# Side-chain changes in a minibinder against Drosophila daywake-like protein

The binder covers a largely hydrophobic surface of the Drosophila circadian clock-controlled protein daywake-like, formed by helices, strands and adjoining loops. This 94-residue minibinder lays its fourth helix against that surface and pairs a short strand with one of the target's.

Target sequence: MSFIKYSLNFLLLATLCKAFPEEVQKCHFGDEKCLVDSMNYVIKHYRKGIPEIGVKPIDVVDIADLNLVGHAITSTWININLTNQINYGFENTTITSVQGFNKDPTATHLNISGHIPVLIHKGFFKAVGQIYLVKANLSGISLSEFQNLKFTLKLKSIIEFRNNKRYLKIYELTPIVKISRWVIWMEDLFTENSDMTIIVNRIFNDNWLEIWNEWEPTILNSFSGVFLGLIKDVFDKVSYDDLFLPDSEDKLT

Starting binder: SSDETAKAIARIFYEEAIDYIDGNLPDDEEIRRHRRELRRLVESVRNPEDLDRFLEGLAEVVASNPLYGELQVFVFAFGALFAGRDGFLVTASN

In silico complex, binder last:
Amino acid sequence: MSFIKYSLNFLLLATLCKAFPEEVQKCHFGDEKCLVDSMNYVIKHYRKGIPEIGVKPIDVVDIADLNLVGHAITSTWININLTNQINYGFENTTITSVQGFNKDPTATHLNISGHIPVLIHKGFFKAVGQIYLVKANLSGISLSEFQNLKFTLKLKSIIEFRNNKRYLKIYELTPIVKISRWVIWMEDLFTENSDMTIIVNRIFNDNWLEIWNEWEPTILNSFSGVFLGLIKDVFDKVSYDDLFLPDSEDKLT
Amino acid sequence: SSDETAKAIARIFYEEAIDYIDGNLPDDEEIRRHRRELRRLVESVRNPEDLDRFLEGLAEVVASNPLYGELQVFVFAFGALFAGRDGFLVTASN
């Protein structure tokens, strides 16, 4: 009776382990080099995701609709809707640093750093508003490239217990992002006047750094949501301890 | 600094407005007066509050005459990009 009971429990544990892809290396807690290597292996070989462990597809990333409301000064208001948003290029990410994934991950900040050669954003926008005496209703298709994107994601988390297992719940993600160039292309701004569309695109690209400096807080807020969306489900679906090698060197001799 | 950024932004708006005027509008007394006013406004920009006054003055000029047509849309589009200095209220729609 006792032997059969232990055999059944062992089979249940083996089944849970088989849900994790065998090719993906599990690491010991705090093994930063191993974690970097394992994350880069997943990015390179599982761009369509690993749904069993909450890894989403990263080759085409859908982004939730956004509404931006700005009131800069008296008699000025702007309402911008961003829809049908997609990111491309996450599959070319290289992770360069992973820190803080220790046995107690809440004792320190969790940091993930990496590099994306080119991150592409495509979306539809509608902008309605008034800037002093000028009223406008403008819409179009936006295509952006964020070139040589270097990021550091700073994560804060708590431990949530479910079914006697530890789950990591990320409650804050703060991105730091640096780019070397932002290329902006907007289509259909003026369907009856393509010359004005060309002029607007030229001005945006000639002045991309000034525009980036004005929009960086808003863009980083959007990146926070995108990165959290890619990372959160892994920690919700797999208990924290199940992502790592057992802590014991209790080897069978 | 934010002061140098405000001056640079105002210069961009001014130069594109002047380029549009030179390429698209007649050289009459009203248009010459608008050019002088825009020059006065851009040269007075020292800080972000001055940039707001410049954008207001530019909007008044381009709203005053239908021949400015497409420049009105430029003022809106470009002005909207810089309306975020105090931040946008961002709401995700699900």

All structures and binding effects described here are computed, not measured. Each candidate carries one change to the binder and is compared with the template, the best design up to that point.

## 1. p.Phe78Lys

With p.Phe78Lys, predicted binding is weaker. The original phenylalanine, on helix 4, rests against target Ile203 and Phe204. The lysine candidate cannot be placed reliably, plausibly because burying a charge among these nonpolar groups is costly.

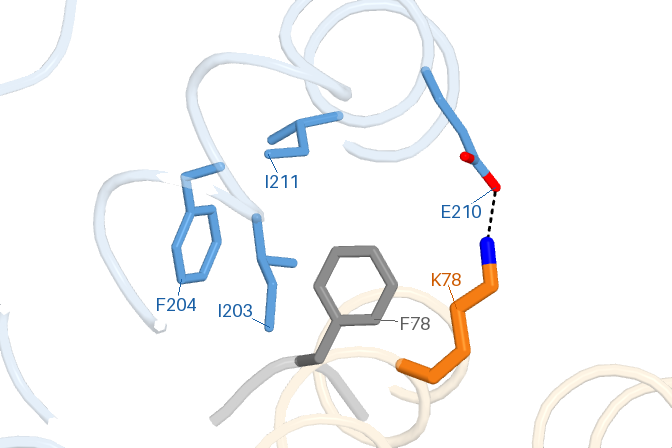
The p.Phe78Lys site, with the old side chain gray, the new one orange, and target Ile203, Phe204, Glu210 and Ile211 blue. Dashes in these pictures mark polar contacts in a single prediction; a bond that most other predictions lack is treated as absent in the text.

## 2. p.Gly84Ala

The change p.Gly84Ala is expected to enhance affinity. Glycine only grazes target Glu214, whereas alanine meets target Trp215. The added methyl group may fill a small space and steady the end of helix 4, although packing also alters elsewhere. This candidate becomes the template.

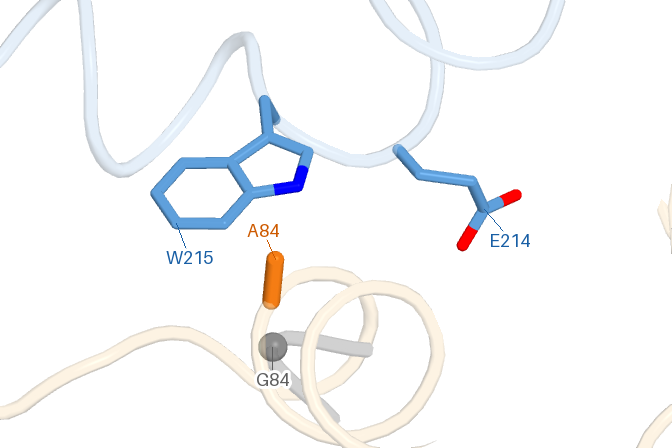
The p.Gly84Ala site beside target Glu214 and Trp215.

## 3. p.Leu55Arg

The modelled interaction gets weaker with p.Leu55Arg. Leucine on helix 3 contacts target Ile131, but arginine yields no dependable binding arrangement. A long, charged side chain is probably a poor partner for that aliphatic residue.

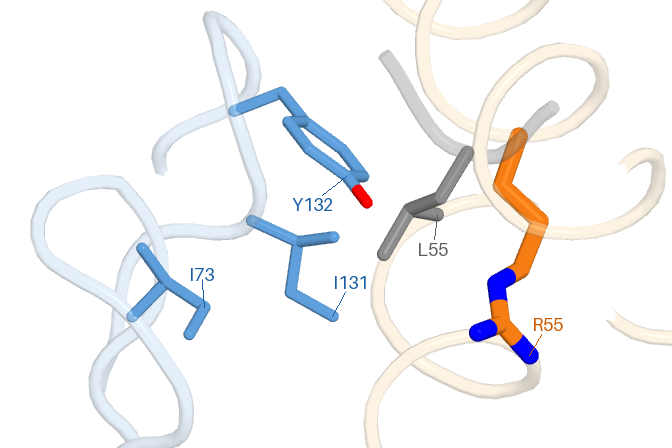
The p.Leu55Arg site with target Ile73, Ile131 and Tyr132.

## 4. p.Glu56Thr

Predicted binding is essentially unchanged by p.Glu56Thr. Both side chains lie against target Tyr132, suggesting that this contact needs neither glutamate's charge nor its length. The template keeps glutamate.

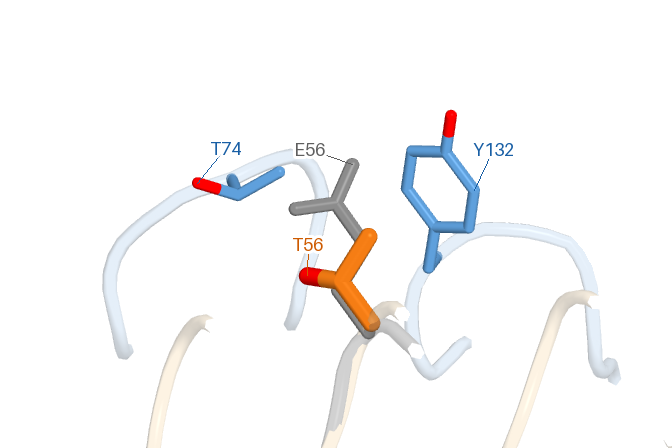
Target Thr74 and Tyr132 near p.Glu56Thr.

## 5. p.Glu70Tyr

Introducing p.Glu70Tyr is expected to reduce affinity. Tyrosine preserves glutamate's contact with target Met196 but loses its hydrogen bond to target Asn193. Binder Tyr20 and Phe74 also part from that methionine, so the bulky ring may disturb neighbouring packing.

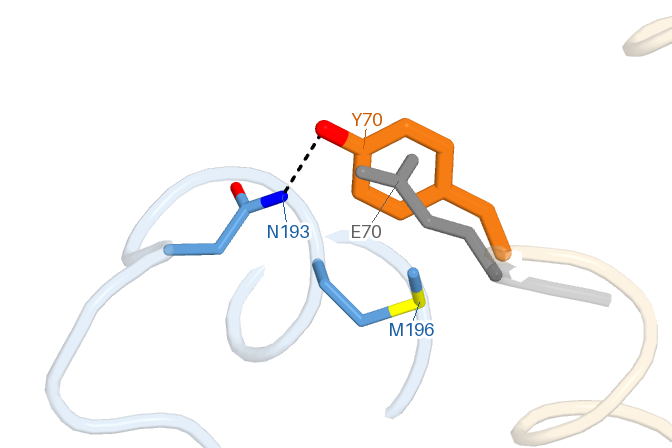
The p.Glu70Tyr site with target Asn193 and Met196.

## 6. p.Ala59Leu

Predicted binding is much weaker after p.Ala59Leu. Alanine on helix 3 sits against target Tyr132, and with leucine the complex cannot be modelled with confidence. As both residues are nonpolar, crowding is the likely cause.

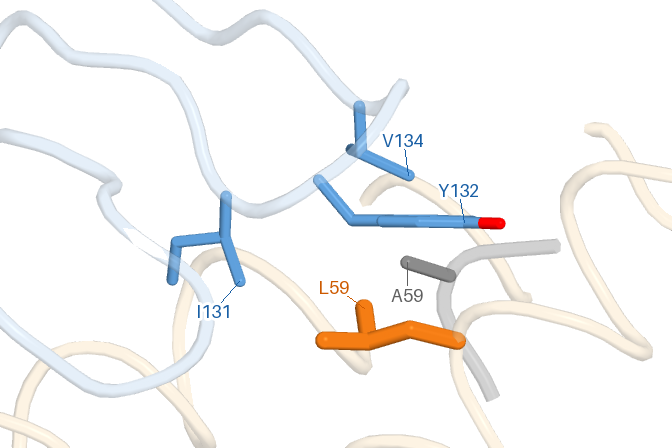
Target Ile131, Tyr132 and Val134 around p.Ala59Leu.

## 7. p.Glu16Ile

With p.Glu16Ile, the modelled interaction gets much stronger. Glutamate on helix 1 forms a salt bridge with target Arg202 and touches target Ile203. Isoleucine gives up the bridge and nestles among target Ile199, Ile203 and Phe204, a patch that appears better served by a hydrocarbon side chain.

The binder also shifts, bringing its Thr5, Ala8 and Ile12 onto target Glu214, Glu210 and Phe204, respectively, while helix 3 loses some contacts. The change joins p.Gly84Ala in the template.

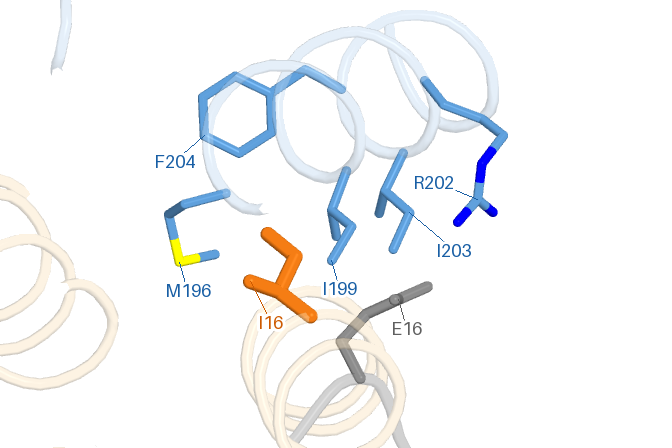
The p.Glu16Ile site with target Ile199, Arg202, Ile203 and Phe204.

## 8. p.Phe88Tyr

The change p.Phe88Tyr is expected to reduce affinity greatly. This loop phenylalanine lies among target Leu68, Val69, Gly70, Ile78 and Trp215. Tyrosine keeps those neighbours and adds target Ile80 and Thr218, but binder Ile12 and Ile16 lose target Phe204. Accommodating a hydroxyl in this mostly nonpolar pocket may cost more than the added contacts return.

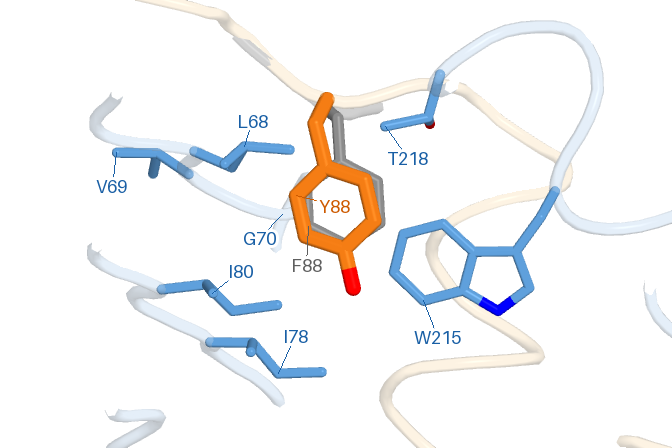
Target Leu68, Ile78, Ile80, Trp215 and Thr218 around p.Phe88Tyr.

## 9. p.Asn24Leu

For p.Asn24Leu, predicted binding is much weaker. Asparagine on helix 1 only brushes target Asp195, and leucine finds no lasting partner. The binder moves, gaining helix 3 contacts while its Ile12 and Ile16 lose hydrophobic ones. The local contacts do not explain this movement.

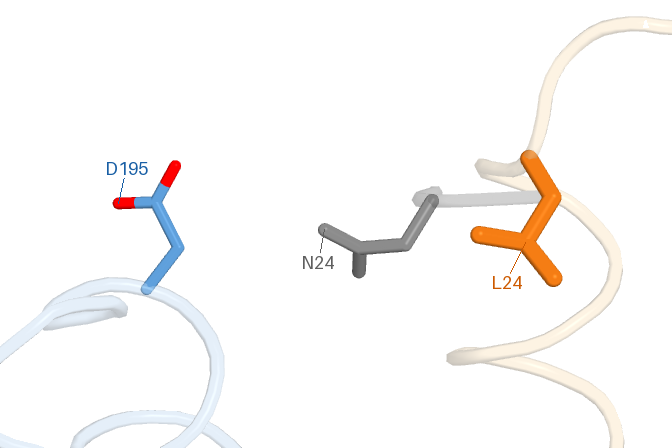
The p.Asn24Leu site near target Asp195.

## 10. p.Gly79Val

The modelled interaction gets far weaker with p.Gly79Val. Glycine on helix 4 scarcely reaches target Ile131, whereas valine presses against it. Meanwhile, binder Ile12 loses target Phe204 and Ile211, and binder Ile16 loses target Ile199. The branched side chain may act as a wedge that unseats helix 1.

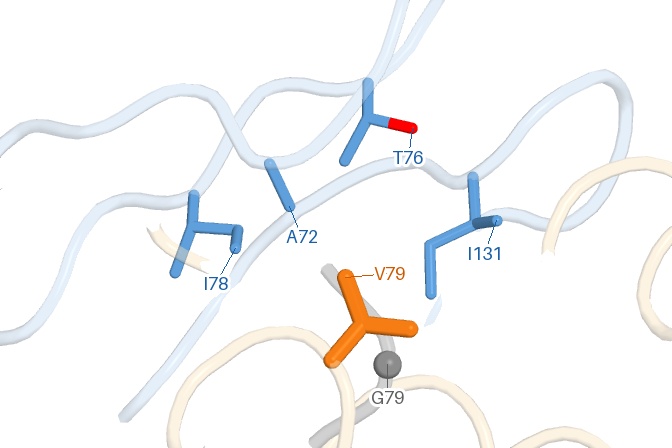
Target Ala72, Thr76, Ile78 and Ile131 around p.Gly79Val.

## 11. p.Glu60Lys

The charge reversal p.Glu60Lys is expected to reduce affinity. Glutamate on helix 3 leans on target Tyr132, while lysine makes no persistent contact. Binder Ile16 and Tyr20 also lose target Ile199, so lost packing may matter as much as the charge itself.

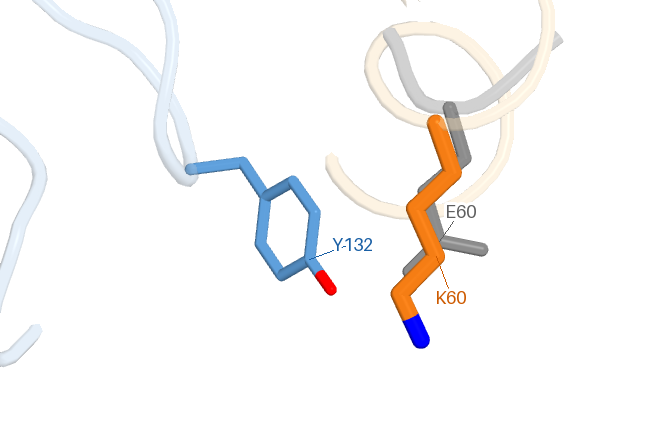
The p.Glu60Lys site beside target Tyr132.

## 12. p.Leu55Gly

Predicted binding is far weaker with p.Leu55Gly. In this template, leucine makes only glancing contact with target Ile131, and glycine holds none. The binder nevertheless shifts, and its Asp19 loses a salt bridge to target Arg202. Since arginine also fares worse here, leucine may support the binder's own fold through both hydrophobic bulk and helix preference.

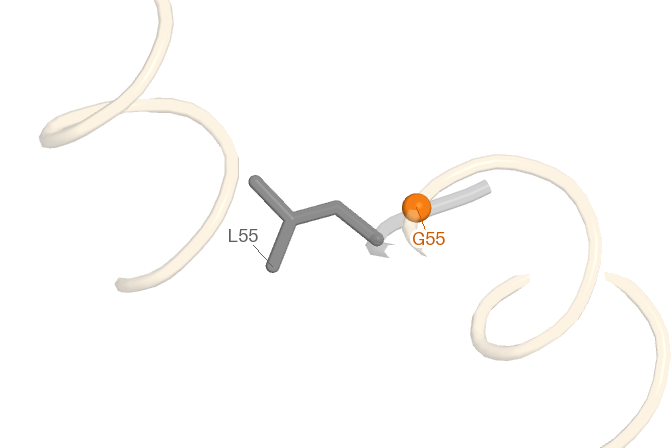
The p.Leu55Gly site, with no target residue close enough to draw.

## 13. p.Phe78Ile

After p.Phe78Ile, the modelled interaction gets much weaker. Phenylalanine now spans target Leu138, Met186 and Phe204, while isoleucine reaches only the last. Together with the lysine result, this suggests that the position needs the reach of an aromatic ring as well as nonpolar character.

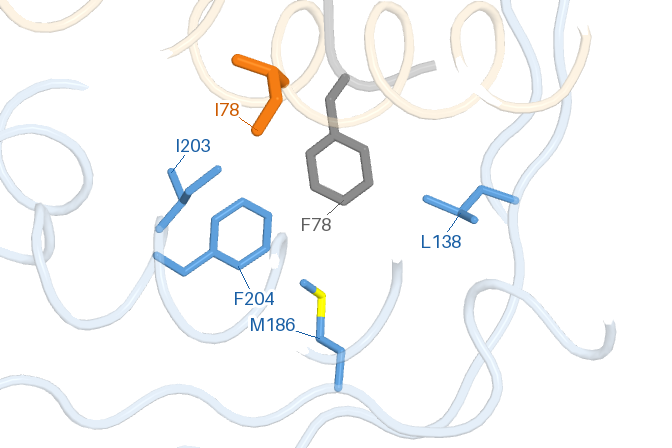
Target Leu138, Met186, Ile203 and Phe204 around p.Phe78Ile.

## 14. p.Phe76Gly

The change p.Phe76Gly is expected to enhance affinity greatly. Phenylalanine bears on target Ile131, Val134 and Ala136, which glycine merely skims. However, binder Val73 now reaches target Ala136, and binder Ala80 meets target Gly129 and Gln130. Removing the ring apparently lets helix 4 settle closer to these strands, outweighing glycine's usual cost in a helix. This candidate becomes the template.

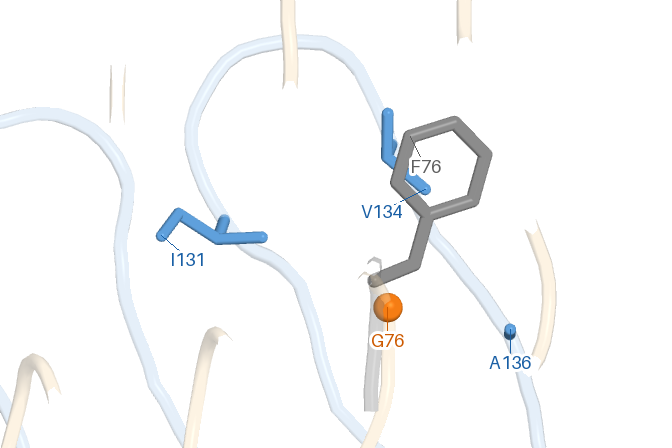
The p.Phe76Gly site with target Ile131, Val134 and Ala136.

## 15. p.Leu89Lys

With p.Leu89Lys, the modelled interaction stays about the same. Either strand residue forms a main-chain hydrogen bond with the backbone of target Val69, which probably explains the tolerance. The template retains leucine.

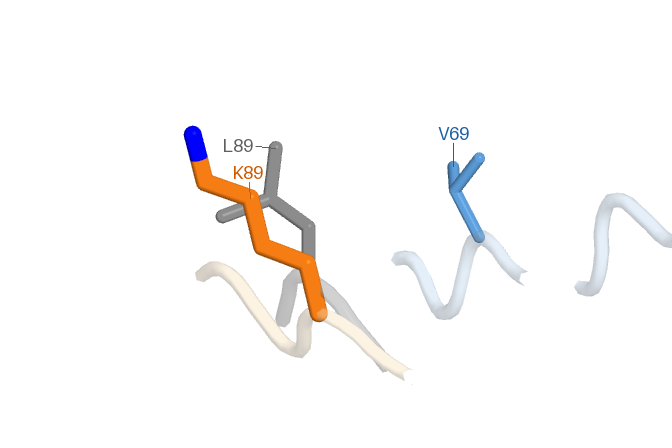
The p.Leu89Lys site beside target Val69.

## 16. p.Glu70Asp

Little change in affinity is expected from p.Glu70Asp. Aspartate maintains contact with target Phe190 and Met196 but lacks the hydrogen bond that glutamate now makes to target Ser194. That bond appears dispensable, and the earlier tyrosine result may reflect bulk or lost charge. Glutamate stays in the template.

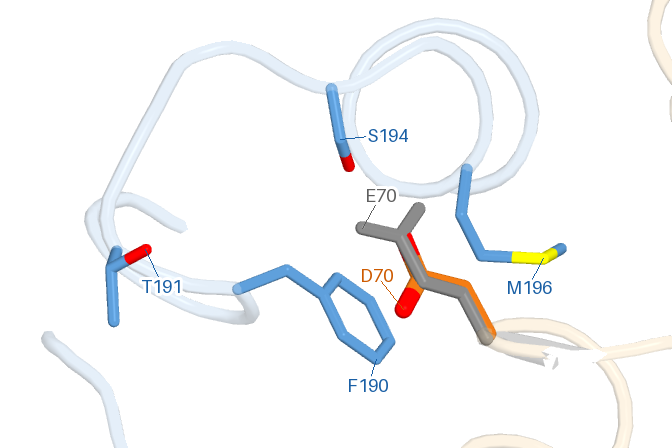
Target Phe190, Thr191, Ser194 and Met196 around p.Glu70Asp.

## The resulting design and its interface

The best design combines p.Glu16Ile/p.Phe76Gly/p.Gly84Ala. Its predicted binding is much stronger than that of the start, and its interface is modelled with confidence.

Final binder: SSDETAKAIARIFYEIAIDYIDGNLPDDEEIRRHRRELRRLVESVRNPEDLDRFLEGLAEVVASNPLYGELQVFVGAFGALFAARDGFLVTASN

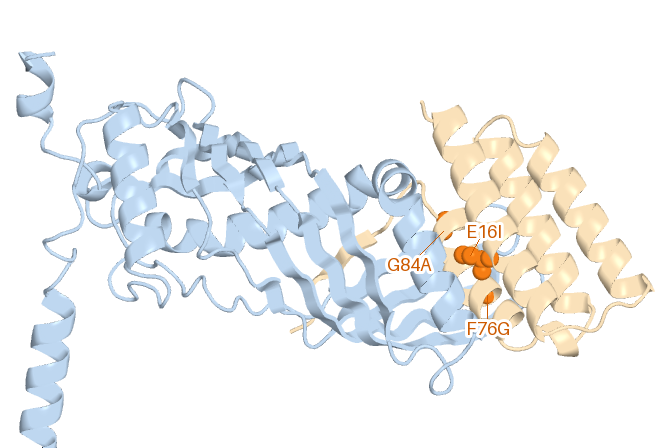
The final complex, with the target pale blue, the binder pale orange and the positions of p.Glu16Ile/p.Phe76Gly/p.Gly84Ala as orange spheres.

The predictions favor hydrophobic side chains sized to their sites. Binder Ile16, supported by Ile12, covers the helical patch around target Ile203 and Phe204. Binder positions 78 and 88 do best with phenylalanine, the first reaching from target Leu138 to Phe204 and the second from target Leu68 to Trp215. Where the chains approach closely, small binder residues are preferred: Ala59, Gly76, Gly79 and Ala84.

Binder residues 89, 91 and 93 pair with the target through the backbone. The binder also tolerates lysine at 89, threonine at 56 and either acid at 70, while its Asn24, Leu55 and Glu60 are best retained despite modest direct contact. The predictions disfavor charge at binder positions 16, 55 and 78, a hydroxyl on the ring at 88, and bulky side chains at 59, 70, 76 and 79. An added local contact is unlikely to help if helix 1 loses its hydrophobic packing in exchange.